Tuning a nanobody against a RelE/ParE family toxin

A lone phenylalanine is the only aromatic residue at this site on a type II toxin-antitoxin system RelE/ParE family toxin from Actinomycetes. It sits on a helix, beside an exposed strand whose backbone offers hydrogen bonds. The binder is a nanobody (VHH). All structures and outcomes here are computed, and none is measured.

Target: MRDYQTVLTAAALRSLRSVPPRVAEPLVAFIFGSLADAPRRRGKPLQRELEGRWSARRGDYRIVYRLDEDTKTMCLLKIDHRADMYRPR

Starting binder: EVQLLESGGGLVQPGGSLRLSCAASGRTSSITNMAWFRQAPGKERELVSEIVLGGITNYADSVKGRFTISRDNSKNTLYLQMNSLKPEDTAVYYCNAVAIIDEVTYRYWGQGTLVTVSS

Folding the sequences together gives this model.
Amino acid sequence: MRDYQTVLTAAALRSLRSVPPRVAEPLVAFIFGSLADAPRRRGKPLQRELEGRWSARRGDYRIVYRLDEDTKTMCLLKIDHRADMYRPR
Amino acid sequence: EVQLLESGGGLVQPGGSLRLSCAASGRTSSITNMAWFRQAPGKERELVSEIVLGGITNYADSVKGRFTISRDNSKNTLYLQMNSLKPEDTAVYYCNAVAIIDEVTYRYWGQGTLVTVSS
């Protein structure tokens, strides 16, 4: 059994639904599989205003999450596409 | 507040089937994940299966191909279809829901329903 239960925020769920279906399937498999198995090894801790959060990359997507050791949950906060990381155009 | 009520447990022979139900009530619109956990005597509670709003599912390796999780959003009810049951599936099965409100995670548990698989 995996160490962490994967849970989603509403924002993360909306992000995932906007991902093209062909990309979403393998991304979900990574999130619920390899990432949930070893979120500290597969990801990097974030710093500054994002301290306490983690980031993992799969293809062109960045997955931002937090780990709660008391409840053993990996809470997905958002999923960003690299091209959409800049707000200004 | 979310309340969870499990039903459908019982005694079944090896190779048999059961279907568990979990009715959710209260502030169910904030639920993002639902899951089934189980706890056998003398063991830690373990995740059996989970489903997120939108239909993404995950299963423990020990139950893959035998158990199917599903959710009826119109009835706010979670199901676990358990086929090809084995004595090692004997446990109390707990319904779990996760709600996220203003970026705070809340976890809710049912009282559990006993499944006994015995000859």

Numbering runs sequentially along each chain. Each design mutates the best binder so far, the incumbent, and is compared with it.

Design 1. Arg107→Phe replaces a CDR3 arginine that hydrogen-bonds to target Gln5 and the Thr71 backbone. The predicted interaction loses much of its strength, and no reliable pose emerges. A phenyl ring cannot donate those hydrogen bonds, which probably matters here.

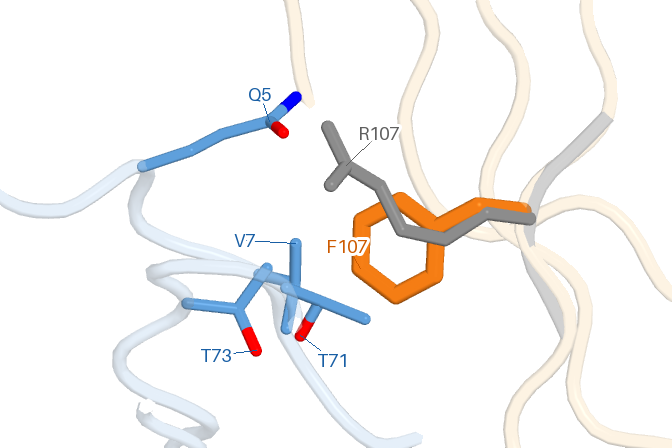
Arg107→Phe laid onto the earlier pose, with the old side chain gray, the new one orange, and target Gln5, Val7, Thr71 and Thr73 blue. Each close-up shows one of several predicted models, with close polar atoms joined by dashes; the text counts only contacts that most of the models share.

Design 2. Thr105→Ser trims a CDR3 residue hydrogen-bonded to target Arg66. It yields a binder predicted to be about equivalent, so the incumbent stays. Serine bonds to target Thr73 instead, while binder Asn96 loses its bond to target Gln5. The retained hydroxyl may explain the tolerance.

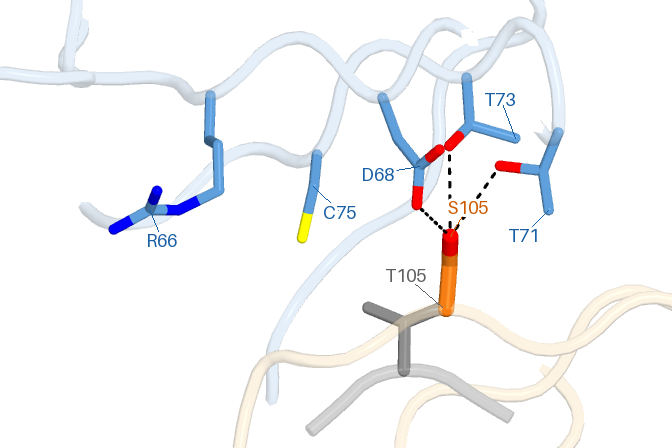
Thr105→Ser near target Arg66 and Thr73.

Design 3. Val52→Phe enlarges a CDR2 residue resting against target Leu8 and Phe32. The modelled hold is stronger, and this becomes the incumbent. The ring keeps those partners and adds target Thr6. Its broader surface apparently outweighs packing lost by binder Asn33, Leu53 and Ile56.

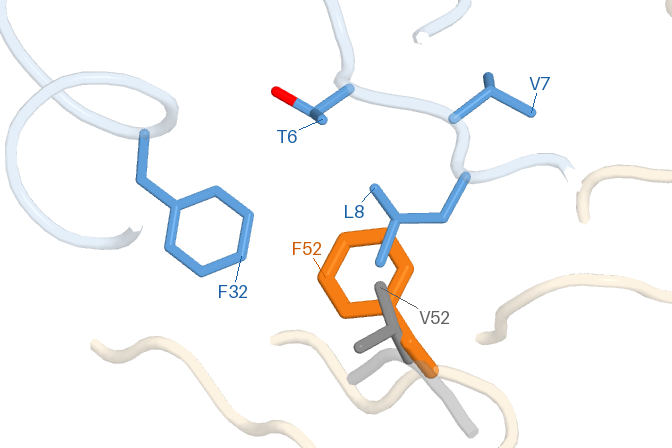
Val52→Phe with target Thr6, Leu8 and Phe32.

Design 4. Thr32→Val alters a CDR1 residue that only grazes target Val7 and Leu8. The predicted interaction weakens sharply, with no dependable pose. Such faint contacts do not explain this, though the missing hydroxyl might support the loop's shape.

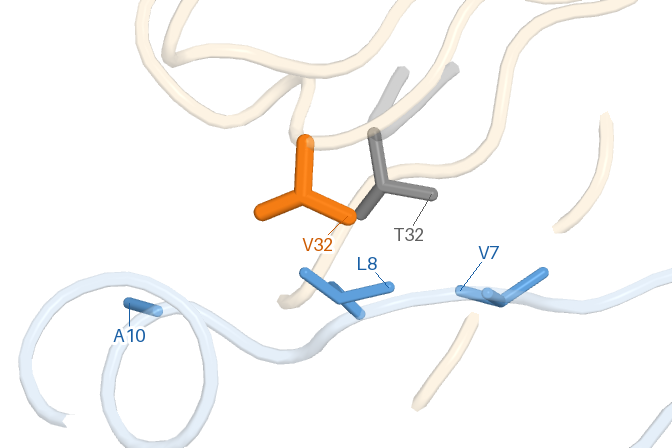
Binder Thr32→Val beside target Val7, Leu8 and Ala10.

Design 5. Arg107→Ala truncates the arginine that bonds to target Gln5 and the Thr71 backbone and lies against Thr73. The result is a much looser predicted binder that cannot be placed with confidence. Since a small replacement fails as a bulky one does, arginine's own contacts seem to be needed.

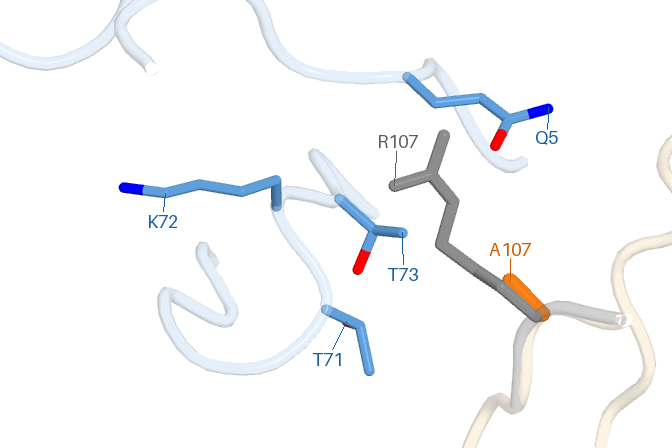
Arg107→Ala laid onto the earlier pose, near target Gln5, Thr71 and Thr73.

Design 6. Gly54→Phe adds a side chain in CDR2, where glycine just brushes target Leu13. The computed hold is stronger, and the new incumbent carries Phe52 and Phe54. The pose shifts, with the ring lying against target Ala24, Glu25 and Val28. Binder Ile56 moves from target Phe32 to Val28 and Ala29, and binder Asn58 bonds to the Phe32 backbone. Covering more of this helix probably drives the gain.

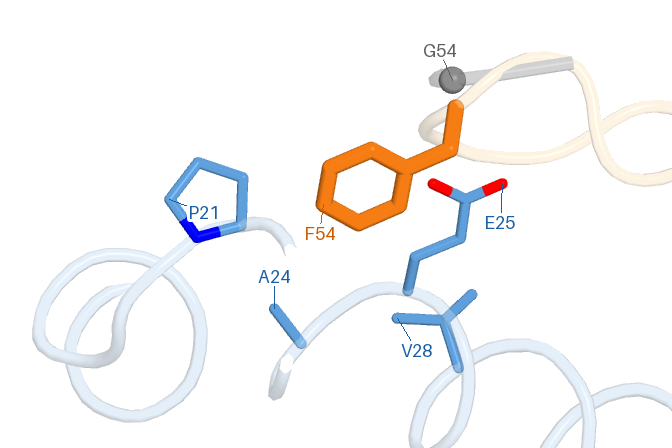
Gly54→Phe with target Ala24, Glu25 and Val28, the old binder laid onto the new pose.

Design 7. Asn33→Gln lengthens a CDR1 side chain bonded to the backbone of target Thr6. The predicted interaction loses strength. Glutamine keeps that bond and reaches the target's Leu8 backbone and Val7, but the pose shifts and binder Phe54 leaves target Ala24 and Glu25. Local gains seem to be paid for at the helix.

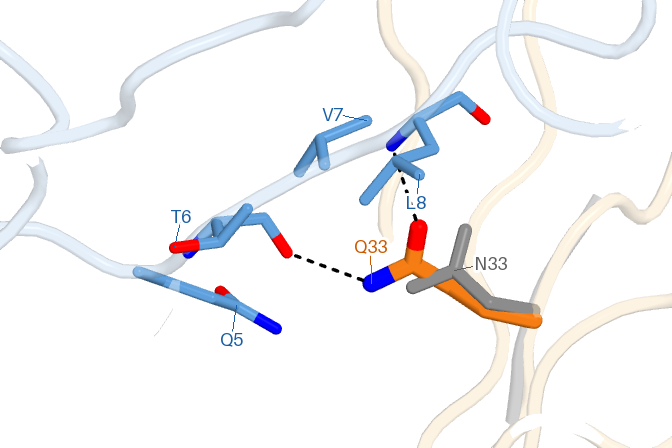
Asn33→Gln along target Thr6, Val7 and Leu8, the old binder laid onto the new pose.

Design 8. Arg107→Lys keeps the positive charge on the residue contacting target Gln5, Thr71 and Thr73. It yields a far looser binder in the prediction. Lysine preserves the hydrogen bonds but not the Thr73 packing. In a shifted pose, binder Asn33 loses its backbone bond and Phe54 slips off target Ala24 and Glu25. Arginine's length and flat guanidinium group evidently offer more than charge.

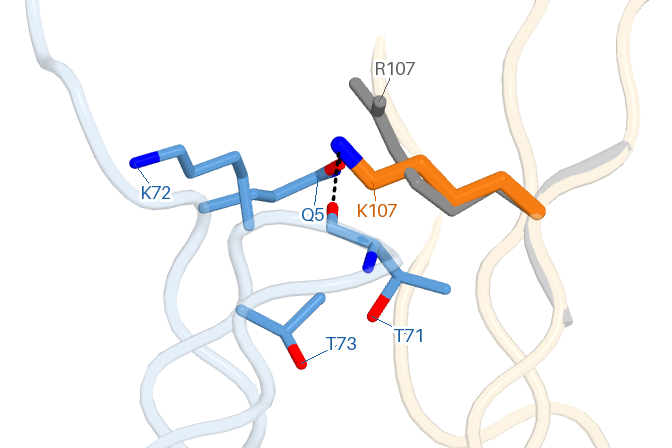
Arg107→Lys near target Gln5, Thr71 and Thr73, the old binder laid onto the new pose.

Design 9. Phe54→His exchanges the ring that covers target Ala24, Glu25 and Val28. The modelled hold is weaker. Histidine makes only glancing contact with Val28, perhaps because it is too small and polar for this patch.

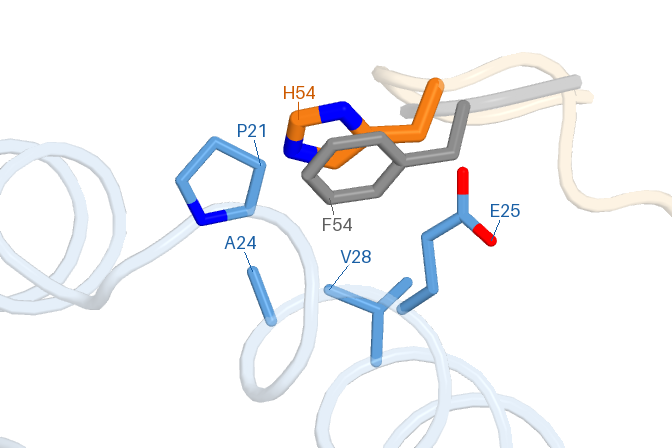
Phe54→His with target Ala24, Glu25 and Val28.

Design 10. Thr105→Met replaces a threonine that, in the current pose, bonds to the backbone of target Leu8. The computed interaction loses a great deal of strength. Methionine leans on target Val7 but cannot make that bond, and binder Phe54 loses its helix packing. Together with the serine result, this suggests that a small hydroxyl-bearing residue belongs here.

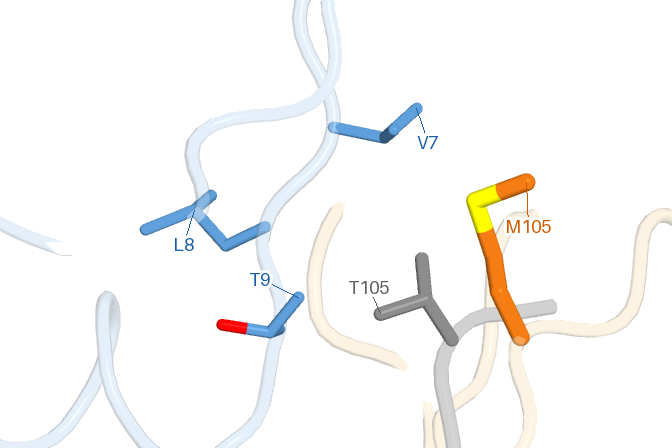
Thr105→Met beside target Val7, Leu8 and Thr9.

Design 11. Phe54→Leu puts an aliphatic side chain in place of the ring on target Ala24, Glu25 and Val28. This gives a looser predicted binder. Leucine scarcely reaches Ala24, and binder Ile56 loses target Ala29. Hydrophobicity without the ring's breadth appears insufficient.

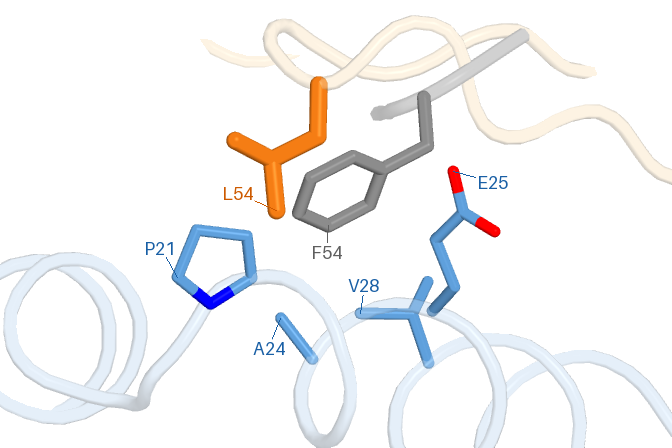
Phe54→Leu with target Ala24, Glu25 and Val28.

Design 12. Asn33→Leu swaps the amide bonded to the target's Thr6 backbone for a nonpolar group of similar size. The predicted hold is much weaker, and the model finds no convincing pose. Leucine would probably leave that backbone without a partner, whereas glutamine kept the bond and cost less.

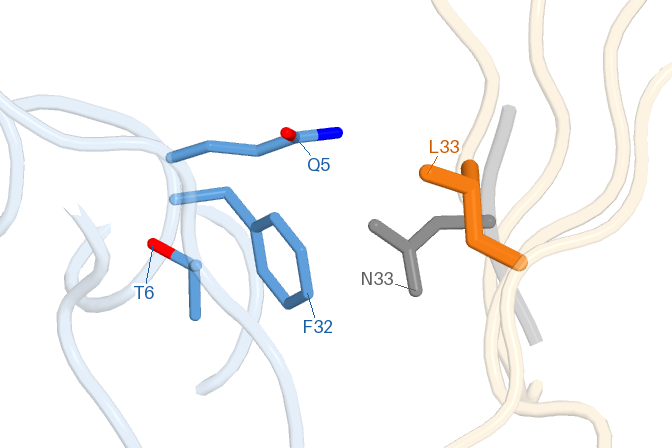
Asn33→Leu near target Gln5, Thr6 and Phe32.

Design 13. Phe54→Arg brings a positive charge to the position facing target Ala24, Glu25 and Val28. The predicted interaction is far weaker, and the binder's placement becomes uncertain. Although Glu25 is acidic, the patch seems to reward flat nonpolar contact over an opposite charge.

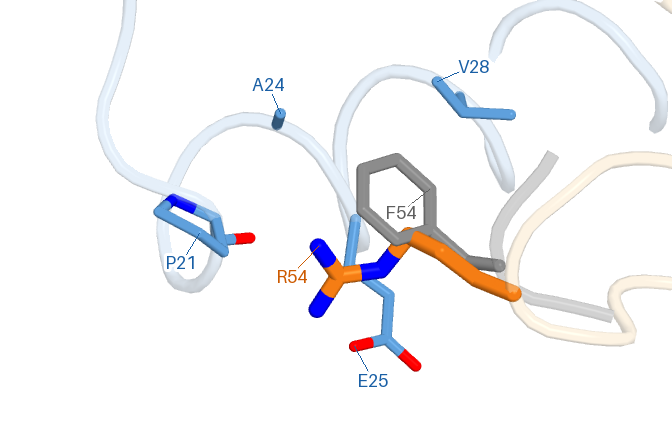
Phe54→Arg laid onto the earlier pose, near target Ala24, Glu25 and Val28.

Design 14. Phe52→Val restores the original residue where the ring now packs only against target Phe32. It yields a much tighter predicted binder, which becomes the incumbent. Valine keeps the Phe32 contact, and binder Leu53 gains target Val28. The bulk that helped alongside Gly54 may hinder the loop from settling once Phe54 is present, so an early gain is worth retesting after a pose shift.

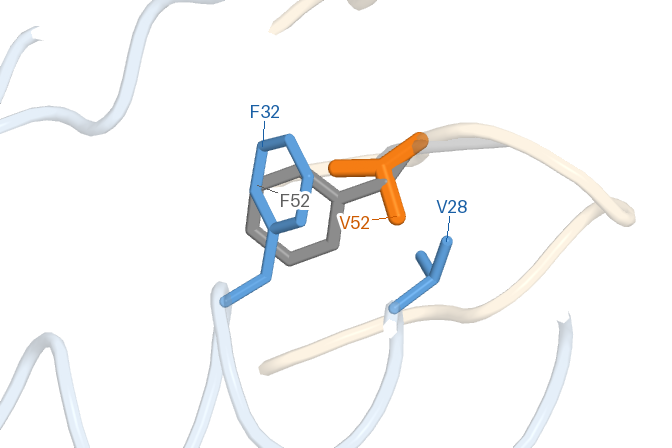
Phe52→Val with target Val28 and Phe32.

Design 15. Ala35→Phe enlarges a CDR1 residue in marginal contact with target Gln5. The computed hold is far weaker. The ring packs against Gln5, but binder Arg107 trades its packing on target Val7 and Thr73 for a hydrogen bond to Thr73. Crowding near that arginine is a plausible cause.

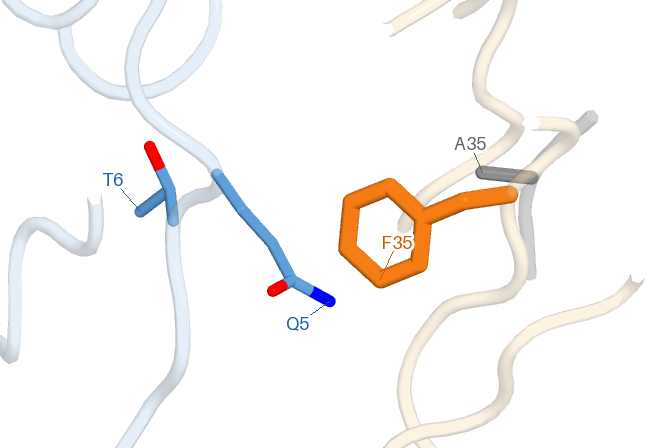
Ala35→Phe beside target Gln5 and Thr6.

Design 16. Ile100→Ala shortens a CDR3 residue nestled against target Leu8, Ala10 and Leu13. The modelled interaction loses strength. Alanine makes no lasting contact, and binder Glu103 loses its packing on target Ala10. This nonpolar patch likely needs isoleucine's reach.

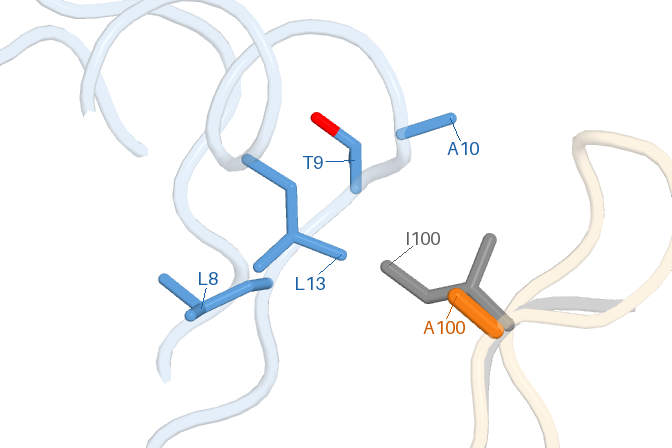
Ile100→Ala with target Leu8, Ala10 and Leu13.

Design 17. Leu53→Tyr replaces a CDR2 residue touching target Val28. The outcome is a much looser predicted binder. Tyrosine keeps Val28 and adds target Leu13 and Leu16, so the contacts do not account for the loss. A polar hydroxyl among nonpolar residues is one possible cost.

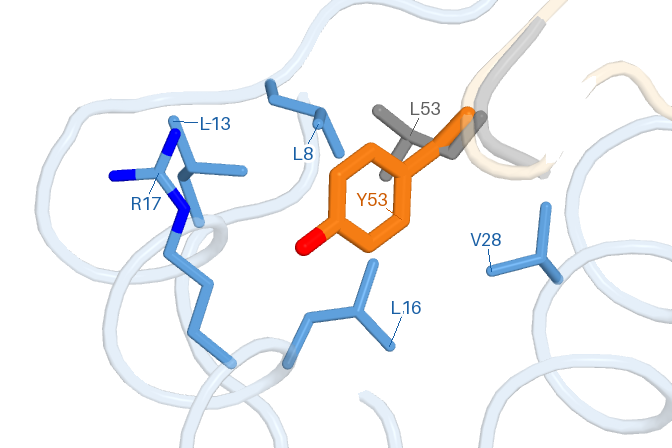
Leu53→Tyr among target Leu13, Leu16 and Val28.

The best binder overall is design 14, which differs from the start only by Gly54→Phe. It has a confidently modelled interface and is predicted to bind far more strongly than the starting nanobody.

Final binder: EVQLLESGGGLVQPGGSLRLSCAASGRTSSITNMAWFRQAPGKERELVSEIVLFGITNYADSVKGRFTISRDNSKNTLYLQMNSLKPEDTAVYYCNAVAIIDEVTYRYWGQGTLVTVSS

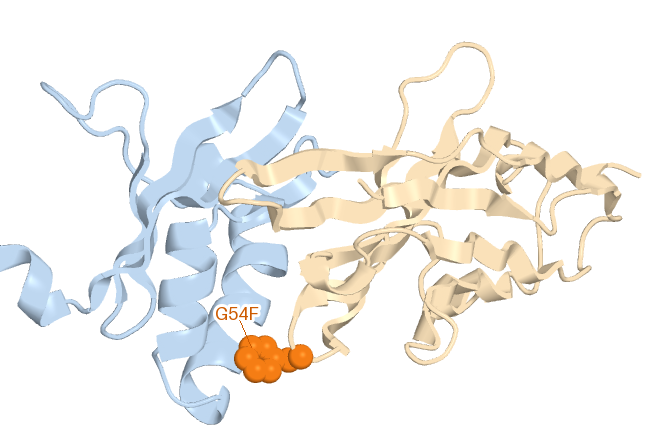
The whole final complex, with the target pale blue, the binder pale orange and the Gly54→Phe side chain as orange spheres.

Along the target's strands and adjoining loop, the predictions favor precisely sized polar side chains. Binder Asn33 bonds to the Thr6 backbone, Thr105 to the Leu8 backbone, and Arg107 to Gln5 and the Thr71 backbone. On the helices they favor nonpolar cover: a phenyl ring at binder position 54 over target Pro21, Ala24, Glu25 and Val28, supported by binder Val52, Leu53 and Ile56, with Ile100 against target Leu8, Ala10 and Leu13. Salt bridges from binder Glu50 to target Arg2 and from binder Glu103 to target Arg14 also appear, but are untested.

The predictions argue against replacing the binder's Arg107, even with lysine, lengthening Asn33, or making positions 32, 33 or 105 nonpolar. They also disfavor shrinking Ile100, placing smaller or charged residues at 54, and adding aromatic bulk at 35, at 53, or at 52 once Phe54 is in place.